# Mutating an antibody against a Cannabis sativa retrotransposon gag domain-containing protein

Target: MLGQIVGFTTAAEIWVSLERTYSAASFARSSDFRTALQNLKKDELSASAYLQKLKTLCNTLASVGEPISSQEHLTYLLNGLGPEYNAFVTPILARPVKPTIEEVYTPFFSAMKPV

Starting antibody Fv, numbered sequentially along each chain: VH: DVQLVESGGGLVQPGGSLRLSCTVSGININNYIMTWVRQAPGKGLEYIGYIDDDGDTNYADSVKGRFTISKDTSKNTVYLQMNSLRAEDTAVYYCAREIPVTLSFDLWGQGTLVTVSS VL: DIQMTQSPSTLSASVGDRVTITCQSSQNLASEFVLSWYQQKPGKAPKLLIYWASVLQSGVPSRFSGSGSGTEFTLTISSLQPDDFATYYCAGLDSSQRHTFGQGTKLEIK

Predicted structure:
């Protein structure tokens, strides 16, 4: 039997289900997309794969009329990184001005190494 | 085309006051921490202080109580008000932009010279 | 409330040499991601070389590299070029949310 499905697999399953019912009530679809977004983790993904999955979920929310703010987008990104990125995340979050989402999407993210 | 331009430097007597300006073009200063850094002649760089997007400030101990950083968002300009000036405040004063994700200063102005001398 | 101490204060080297500059903080930095390096030529503003202790700023030649963590960080130039004749500064961000610069290392060509 397949063991526990890691968060990213669960997000993909929810995503496929929502696409199949996309003509249904847009509130129900956006809630499921937001749940998938909250559950997305980098885990074993490369930085670029993680960022692409995140971008795809955010773009889908926008396409159903429920765009998230740049700050909310950044929050989902940072929360899904996991504790091995705390050396990177903690100093950024301590500053009064946070990066834009575009600053984090640059190739710099793929060059980072977990501590 | 992003530029930071300091102005207002000059000669001032000990105990006097001077206000420096950092006029910024090409970016909105409210998206960044804007920082003042000085360099005494022949010496290294010294952090002075910053102003954030909300107008909150942070100062080096050497200037607390004498220097005040402010901004005018309508003019996209950062100010350094310097009071009770001393000879040791003689320096080139730079403004710099901090990039939030890198925590580093990627853009600097050309600097403006302040000379405190009788 | 940290001090950043660079060594050496002055370094003489020839074109083609490998040079190393050290930056030491009086206390552990929060992480290497708060450490940056700057180059300054006479009469010019500083120029960012390296951020996150080891990542090159756009447009910086690949002969520059950085490393380190905790209290000790290094800047290395693998093959010194005439354009590298300058003063170099490290900067760290302390727990009081203030940047502190090292005193500088002047790199002179023999």
């Amino acid at each position: 039997m397949l063991g526990q499905i890691v968060g990213f697999t669960t997000a993909a399953e929810i995503w496929v289900s929502l696409e199949r019912t996309y003509s249904a009530a847009s509130f129900a679809r956006s809630s499921d997309f937001r749940t998938a977004l909250q559950n997305l983790k980098k885990d074993e993904l490369s930085a670029s794969a993680y960022l692409q999955k995140l971008k795809t979920l955010c773009n889908t929310l926008a396409s159903v009329g429920e765009p998230i703010s740049s700050q909310e987008h950044l929050t989902y990104l940072l929360n899904g990184l996991g504790p091995e990125y705390n050396a990177f995340v903690t100093p950024i979050l301590a500053r009064p001005v946070k990066p834009t989402i575009e600053e984090v999407y640059t190739p710099f993210f793929s060059a980072m190494k977990p501590v | 085309d992003v530029q930071l331009v300091e102005s207002g430097g000059g000669l001032v007597q000990p105990g006097g006051s001077l206000r420096l300006s950092c006029t910024v073009s090409g970016i909105n200063i409210n998206n960044y921490i804007m920082t003042w850094v000085r360099q005494a002649p022949g010496k290294g760089l010294e952090y002075i202080g910053y102003i954030d997007d909300d107008g909150d400030t942070n100062y080096a101990d050497s200037v607390k109580g004498r220097f005040t950083i402010s901004k005018d968002t309508s003019k996209n300009t950062v100010y350094l008000q310097m009071n009770s000036l001393r000879a040791e405040d003689t320096a080139v004063y730079y403004c710099a932009r901090e990039i939030p994700v890198t925590l580093s200063f990627d853009l600097w102005g050309q600097g403006t010279l302040v000379t405190v001398s009788s | 409330d940290i001090q950043m101490t660079q060594s050496p204060s002055t370094l003489s080297a020839s074109v083609g040499d490998r040079v190393t500059i050290t930056c030491q903080s009086s206390q552990n930095l929060a992480s290497e991601f708060v450490l940056s390096w700057y180059q300054q030529k006479p009469g010019k503003a500083p120029k960012l070389l390296i951020y996150w202790a080891s990542v090159l700023q756009s447009g910086v030649p690949s002969r520059f590299s950085g490393s380190g963590s905790g209290t000790e960080f290094t800047l290395t130039i693998s093959s010194l070029q005439p354009d590298d004749f300058a003063t170099y500064y490290c900067a760290g961000l302390d727990s009081s949310q203030r940047h502190t610069f090292g005193q500088g290392t002047k790199l002179e060509i023999k």

Every structure and change in binding here comes from computation, not measurement.

## Heavy-chain Asp53Met + Ile99Ser, light-chain Ser31Arg

Q: How would these mutations change the interaction with the target?

A: They are predicted to weaken it greatly. In the starting design, Asp53 in CDR-H2 rests against target Val97, Ser31 in CDR-L1 hydrogen-bonds to the backbone of target Ala87, and Ile99 in CDR-H3 has no consistent partner. The mutant has no reliable pose, so the cause stays open.

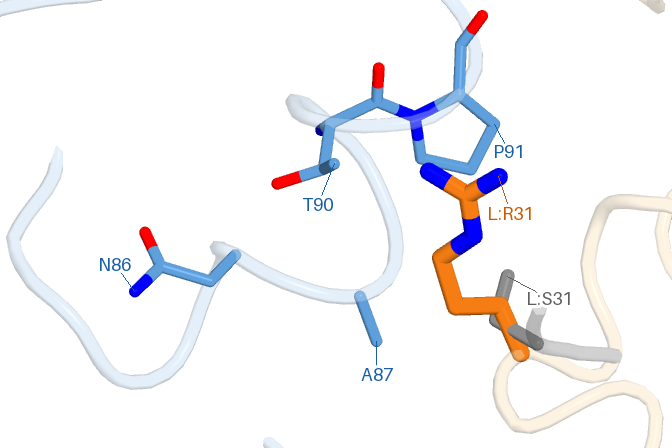
Light-chain Ser31Arg laid onto the earlier pose near target Ala87 and Pro91, with the old side chain gray, the new one orange and target residues blue. Each close-up shows one of several predicted models, with close polar atoms joined by dashes; some don't hold up in repeat predictions, and the text doesn't count them.

## Heavy-chain Ile99His + Val101Gly

Q: How does this pair alter the interaction?

A: The modelled interaction is greatly enhanced. His99 now lies against target Glu103. Gly101 gives up valine's packing on target Phe88, Pro99 and Val104, but heavy-chain Tyr32 gains a hydrogen bond to Glu103 and heavy-chain Thr102 reaches target Pro107. Glycine may let CDR-H3 settle differently, while polar histidine suits an acidic neighbor. Both mutations carry forward as the incumbent.

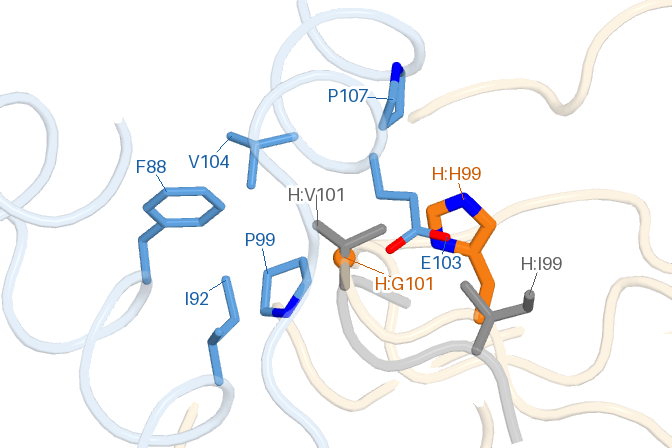
Heavy-chain Ile99His + Val101Gly with target Phe88, Pro99, Glu103 and Pro107.

## Heavy-chain Asp52Phe, light-chain Phe33Val

Q: How does this mutant stack up against the incumbent?

A: Behind it in predicted binding. Phe52 meets target Pro96, just as aspartate did. Val33 in CDR-L1 keeps target Ala87 but trades Phe88 for Ala111, perhaps giving up useful aromatic packing. Heavy-chain Tyr32 also loses its bond to target Glu103.

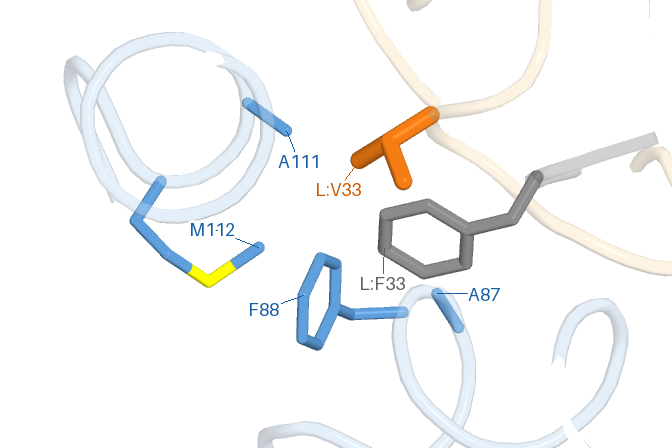
Light-chain Phe33Val with target Ala87, Phe88 and Ala111.

## Heavy-chain Thr102Val, light-chain Ser31Asn

Q: What happens to predicted affinity?

A: It falls. Val102 drops threonine's contact with target Pro107, and Asn31 exchanges the Ala87 hydrogen bond for packing on target Pro91. Light-chain Tyr51 loses its bond to the Pro107 backbone too. Either small hydroxyl side chain could be the one missed.

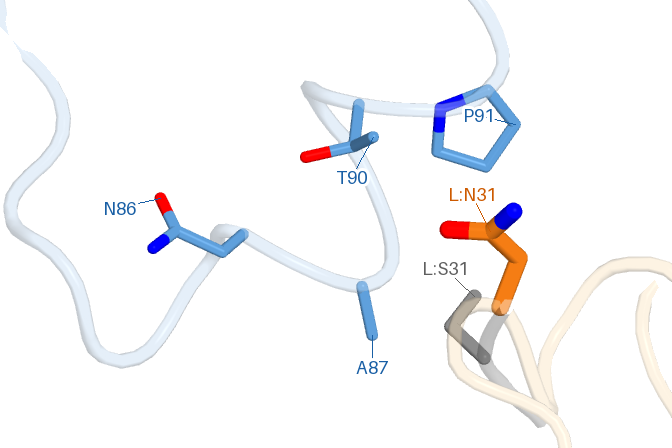
Light-chain Ser31Asn with target Ala87 and Pro91.

## Heavy-chain Tyr32Lys, light-chain Glu32Phe

Q: Do these mutations leave binding unchanged?

A: No, predicted binding goes down. Lys32 in CDR-H1 only grazes target Glu103, despite its complementary charge, where tyrosine made a hydrogen bond. Glu32 hardly reached the target. Phe32 covers target Thr90, Pro91 and Ala94, but neighboring light-chain Ser31 lets go of Ala87. The added packing apparently cannot repay the lost bonds.

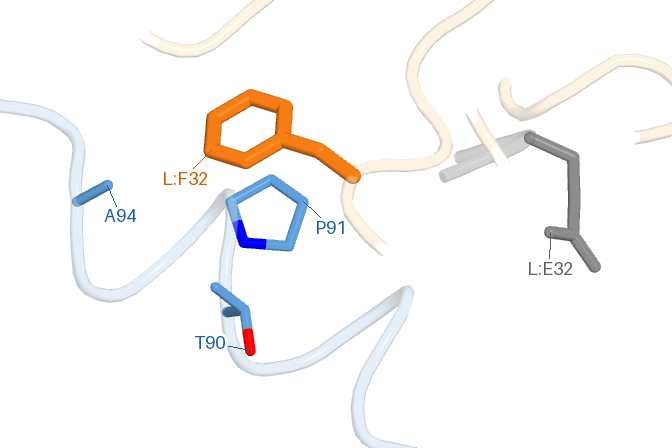
Light-chain Glu32Phe with target Thr90, Pro91 and Ala94, the old binder laid onto the new pose.

## Heavy-chain His99Phe + Pro100Leu + Gly101Val

Q: I only have budget for improvements. Does this mutant qualify?

A: It doesn't; predicted binding drops sharply. Phe99 stays on target Glu103, Leu100 keeps Val97 and Pro99 but loses Glu103, and Val101 meets Glu103 and Phe108. Heavy-chain Thr102 and light-chain Tyr51 both leave target Pro107. A bulkier, greasier CDR-H3 may fit poorly beside the glutamate.

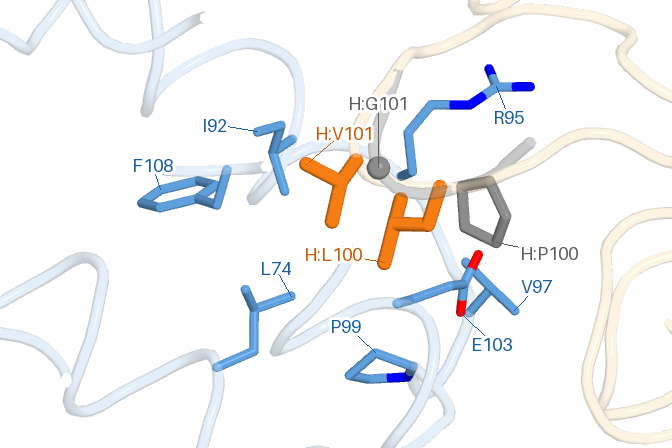
Heavy-chain Pro100Leu + Gly101Val with target Val97, Pro99, Glu103 and Phe108.

## Heavy-chain Asp53Asn + Glu98Ile, light-chain Ser31Ala

Q: How would this trio change the interaction?

A: It would weaken it severely, the prediction says, and no dependable pose emerges. Isoleucine cannot make the salt bridge from Glu98 in CDR-H3 to target Arg95, and alanine lacks Ser31's hydroxyl. Both are plausible costs, though inseparable from the change at Asp53 beside target Val97.

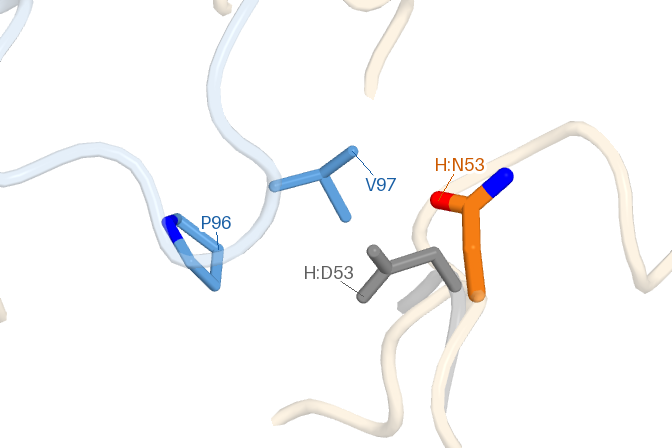
Heavy-chain Asp53Asn with target Pro96 and Val97.

## Heavy-chain Tyr50Val + Pro100Val, light-chain Ser31Asp

Q: How do these mutations alter the interaction?

A: The computed interaction is greatly diminished, with no trustworthy pose to inspect. In the incumbent, Tyr50 in CDR-H2 skims target Arg95 and Pro96, Pro100 sits on Val97, Pro99 and Glu103, and Ser31 holds Ala87. Proline's rigidity may help shape CDR-H3.

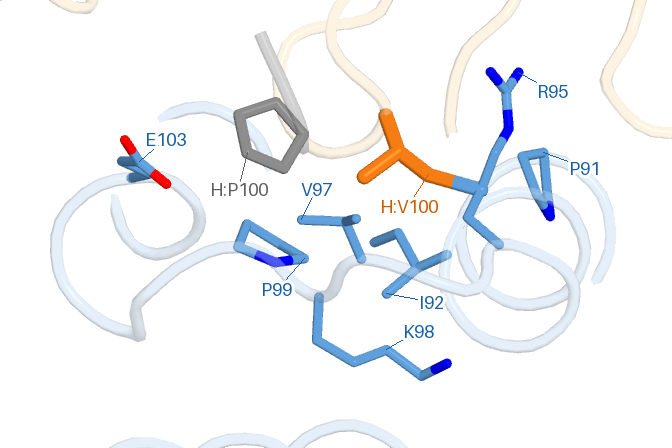
Heavy-chain Pro100Val with target Val97, Pro99 and Glu103.

## Heavy-chain Asp52Asn, light-chain Ser31Lys

Q: How does this mutant compare with the incumbent?

A: It trails in predicted binding. Asn52 preserves the contact with target Pro96, but Lys31 merely brushes target Asn86 and Ala87, without serine's hydrogen bond. Light-chain Phe33 also slips off target Phe88. A long side chain may not suit this close approach to the helix.

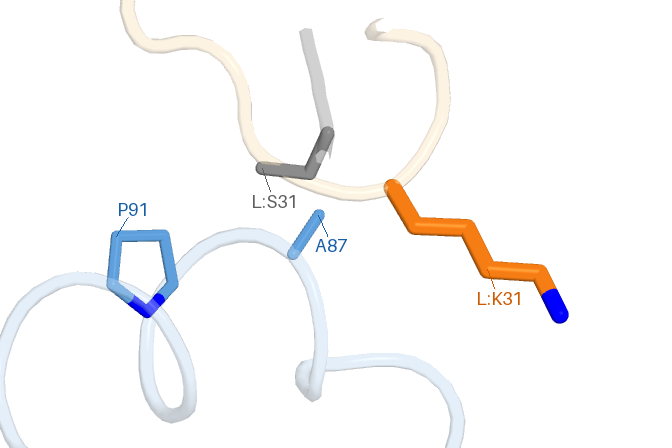
Light-chain Ser31Lys with target Ala87 and Pro91.

## Heavy-chain Asp53Tyr + Thr102Asn

Q: Where does predicted affinity go?

A: It falls steeply. Tyr53 extends aspartate's contact with target Val97 to Pro96 and Lys98. Asn102, like valine earlier, loses target Pro107, and light-chain Tyr51's backbone bond there goes too. Threonine may help anchor this edge, but the contacts don't explain so large a drop.

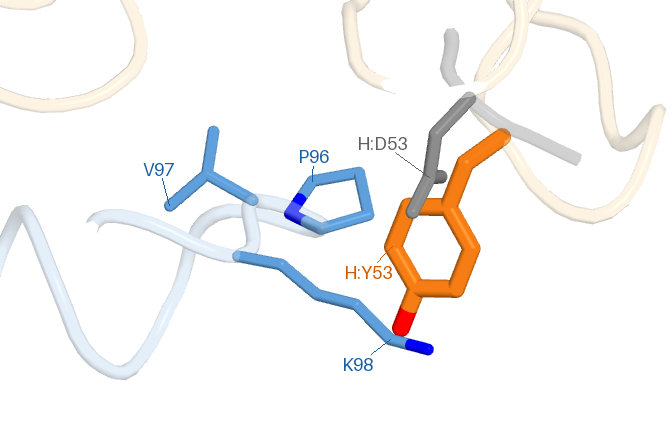
Heavy-chain Asp53Tyr with target Pro96, Val97 and Lys98.

## Heavy-chain Tyr32Trp + Leu103Tyr, light-chain Phe33Tyr

Q: Does binding stay the same?

A: No, predicted binding goes far down, and the pose is unresolved. The mutations enlarge Tyr32 at target Glu103, Leu103 in CDR-H3 at target Pro91 and Ile92, and Phe33 at target Ala87 and Phe88. Crowding is possible but unconfirmed.

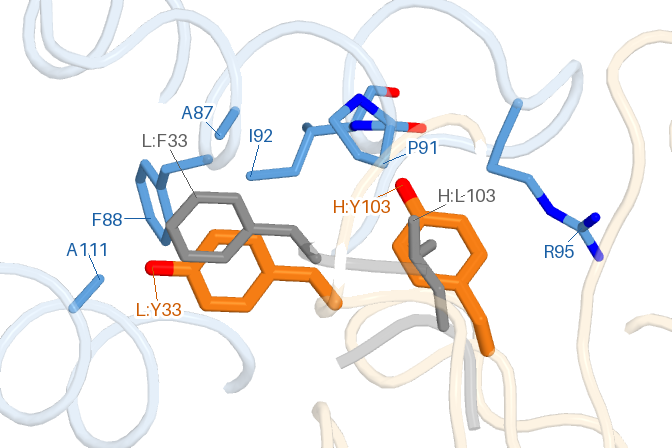
Heavy-chain Leu103Tyr and light-chain Phe33Tyr with target Ala87, Phe88, Pro91 and Ile92.

## Heavy-chain Pro100Ala + Leu103Phe, light-chain Phe33Tyr

Q: If I can only afford better binders, does this one qualify?

A: It doesn't; predicted binding goes down. Phe103 adds target Arg95 and Tyr33 adds target Met112, but Ala100 retains only Pro99 among proline's partners. The hydrogen bonds to target Glu103 and Pro107 vanish, suggesting that extra aromatic contact cannot offset a loosened grip elsewhere.

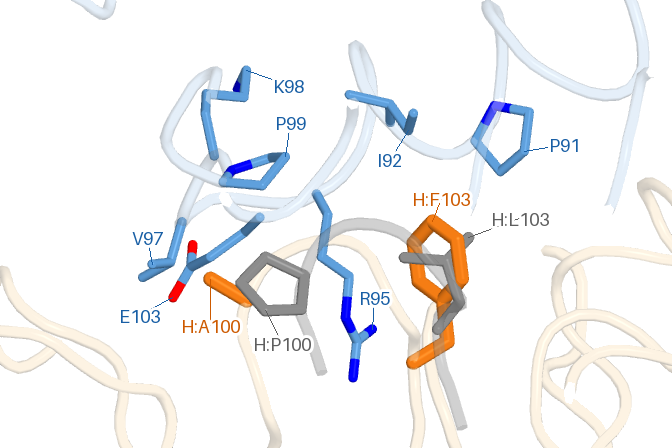
Heavy-chain Pro100Ala + Leu103Phe with target Pro91, Ile92, Arg95 and Pro99.

## Heavy-chain Glu98Asp, light-chain Ala30Leu + Phe33Trp

Q: How would these mutations change the interaction?

A: They are expected to strengthen it. The shorter Asp98 keeps the salt bridge to target Arg95. Leu30 reaches target Pro91, where alanine had no steady partner, and Trp33 stays on Ala87 and Phe88. Light-chain Ser31 and Glu32 also gain packing, although light-chain Tyr51 loses its Pro107 hydrogen bond. CDR-L1 seems to cover the hydrophobic helix face better, but no single mutation can claim the gain. This mutant becomes the incumbent.

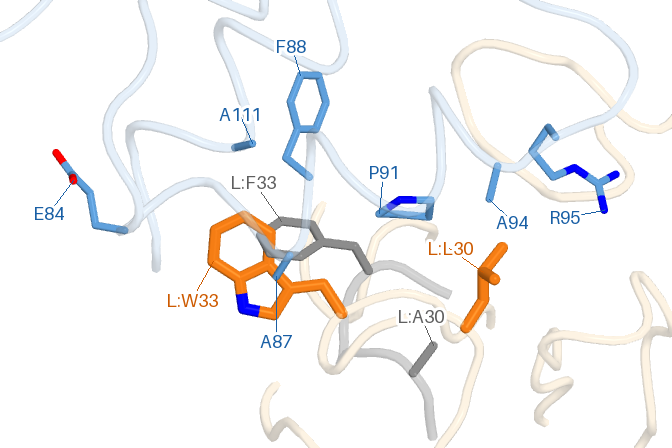
Light-chain Ala30Leu + Phe33Trp with target Ala87, Phe88 and Pro91.

## Heavy-chain Tyr50Thr + Leu103Val, light-chain Tyr51Leu

Q: What does this set do to the interaction?

A: The predicted interaction is heavily diminished, leaving no credible pose. Tyr50 grazed target Pro96, Leu103 lay against Pro91 and Arg95, and framework Tyr51 against Pro107. Shrinking them together may leave gaps.

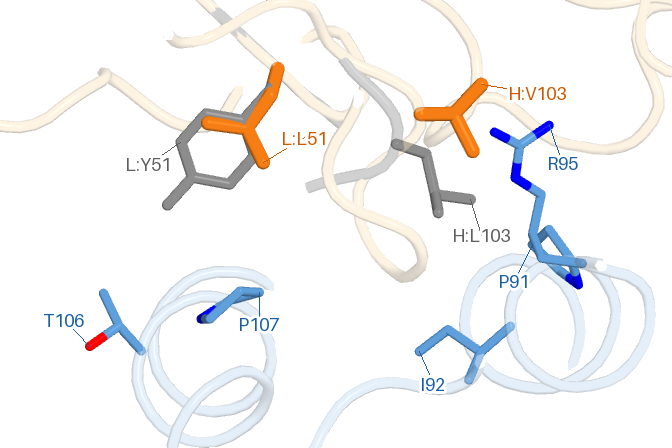
Heavy-chain Leu103Val and light-chain Tyr51Leu laid onto the earlier pose, with target Pro91, Arg95 and Pro107.

## Heavy-chain Asn58Gln, light-chain Val55Ile

Q: How does this pair stack up against the incumbent?

A: Roughly level in predicted binding, so the incumbent stays. Neither residue at CDR-H2 position 58 engages the target. Ile55 in CDR-L2 adds target Thr106 and Pro107 to valine's Ser110, while light-chain Tyr51 leaves Pro107. The hydrogen bond to target Glu103 passes from heavy-chain Tyr32 to His99. These look like even trades.

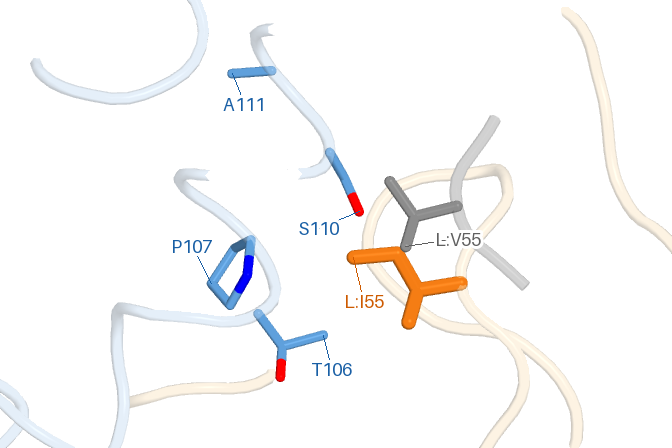
Light-chain Val55Ile with target Thr106, Pro107 and Ser110.

## Heavy-chain Asp54Glu + Asn58Gln, light-chain Val55Ile

Q: How does predicted affinity respond?

A: It holds about steady, and the incumbent remains. The contacts shift as in the previous mutant. The only addition, Asp54Glu in CDR-H2, has no lasting target contact before or after and appears neutral.

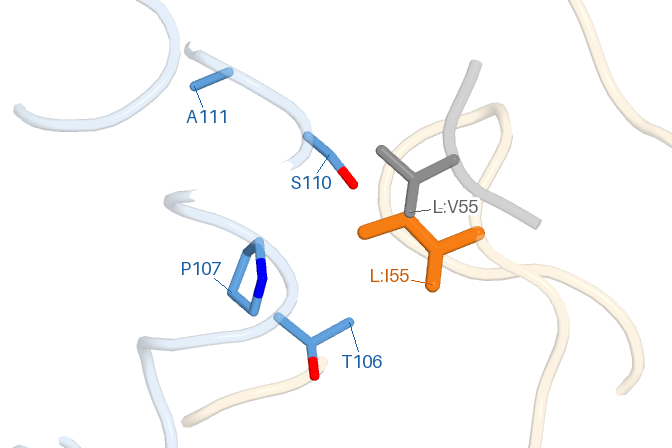
Light-chain Val55Ile with target Thr106, Pro107, Ser110 and Ala111.

## Heavy-chain Tyr32Arg + Tyr50Lys, light-chain Val55Ile

Q: Is binding unchanged?

A: No, predicted binding goes down, and the antibody adopts a different pose. Arg32 forms a salt bridge with target Glu84 in place of tyrosine's bond to Glu103. Lys50 loses the faint Pro96 contact, and Ile55 moves from target Ser110 to Pro91. Since Val55Ile was tolerated earlier, the new positive charges are the likelier cause.

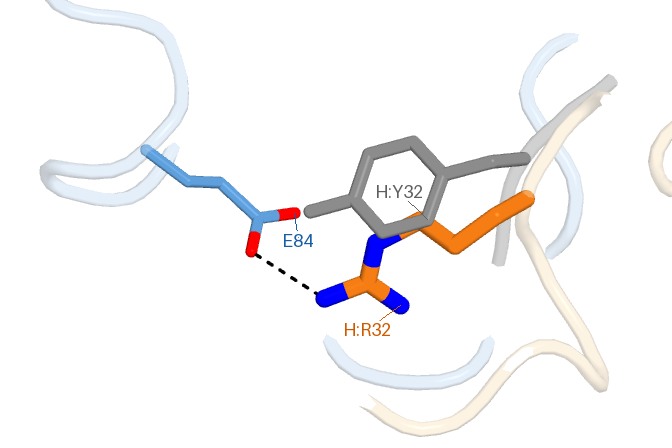
Heavy-chain Tyr32Arg with target Glu84, the old binder laid onto the new pose.

## What this target wants from a binder

The best design carries heavy-chain Glu98Asp + Ile99His + Val101Gly and light-chain Ala30Leu + Phe33Trp. Its predicted binding is far better than the start's, with a moderately confident interface.

Final sequence: VH: DVQLVESGGGLVQPGGSLRLSCTVSGININNYIMTWVRQAPGKGLEYIGYIDDDGDTNYADSVKGRFTISKDTSKNTVYLQMNSLRAEDTAVYYCARDHPGTLSFDLWGQGTLVTVSS VL: DIQMTQSPSTLSASVGDRVTITCQSSQNLLSEWVLSWYQQKPGKAPKLLIYWASVLQSGVPSRFSGSGSGTEFTLTISSLQPDDFATYYCAGLDSSQRHTFGQGTKLEIK

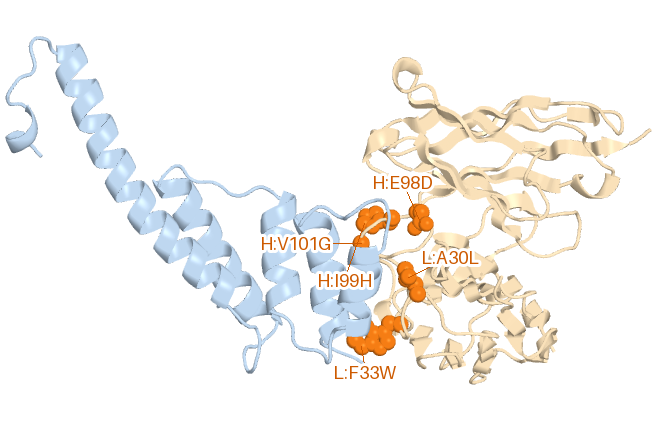
The final complex, with the target pale blue, the binder pale orange and side chains that differ from the start as orange spheres.

The predictions favor hydrophobic cover for the target helix at Ala87, Phe88, Pro91 and Ile92, supplied by light-chain Leu30, Trp33, Val34 and Trp52 and heavy-chain Leu103. Light-chain Tyr51 and Val55 meet the helix bearing target Pro107 and Ser110.

On the target loop, they favor an acid at heavy-chain 98 facing Arg95, backed by light-chain Gln97, with heavy-chain Ile33, Asp52, Asp53 and Pro100 along target Pro96, Val97 and Pro99. Target Glu103 appears to suit polar aromatics, heavy-chain Tyr32 and His99, with glycine at heavy-chain 101.

The predictions argue against a bulky hydrophobic CDR-H3 tip, positive charge at heavy-chain 32, or removing the acid at heavy-chain 98. Every mutant replacing light-chain Ser31 or heavy-chain Tyr50, Pro100, Thr102 or Leu103 also fared worse. Those mutations always came with others, so they are cautions rather than isolated effects.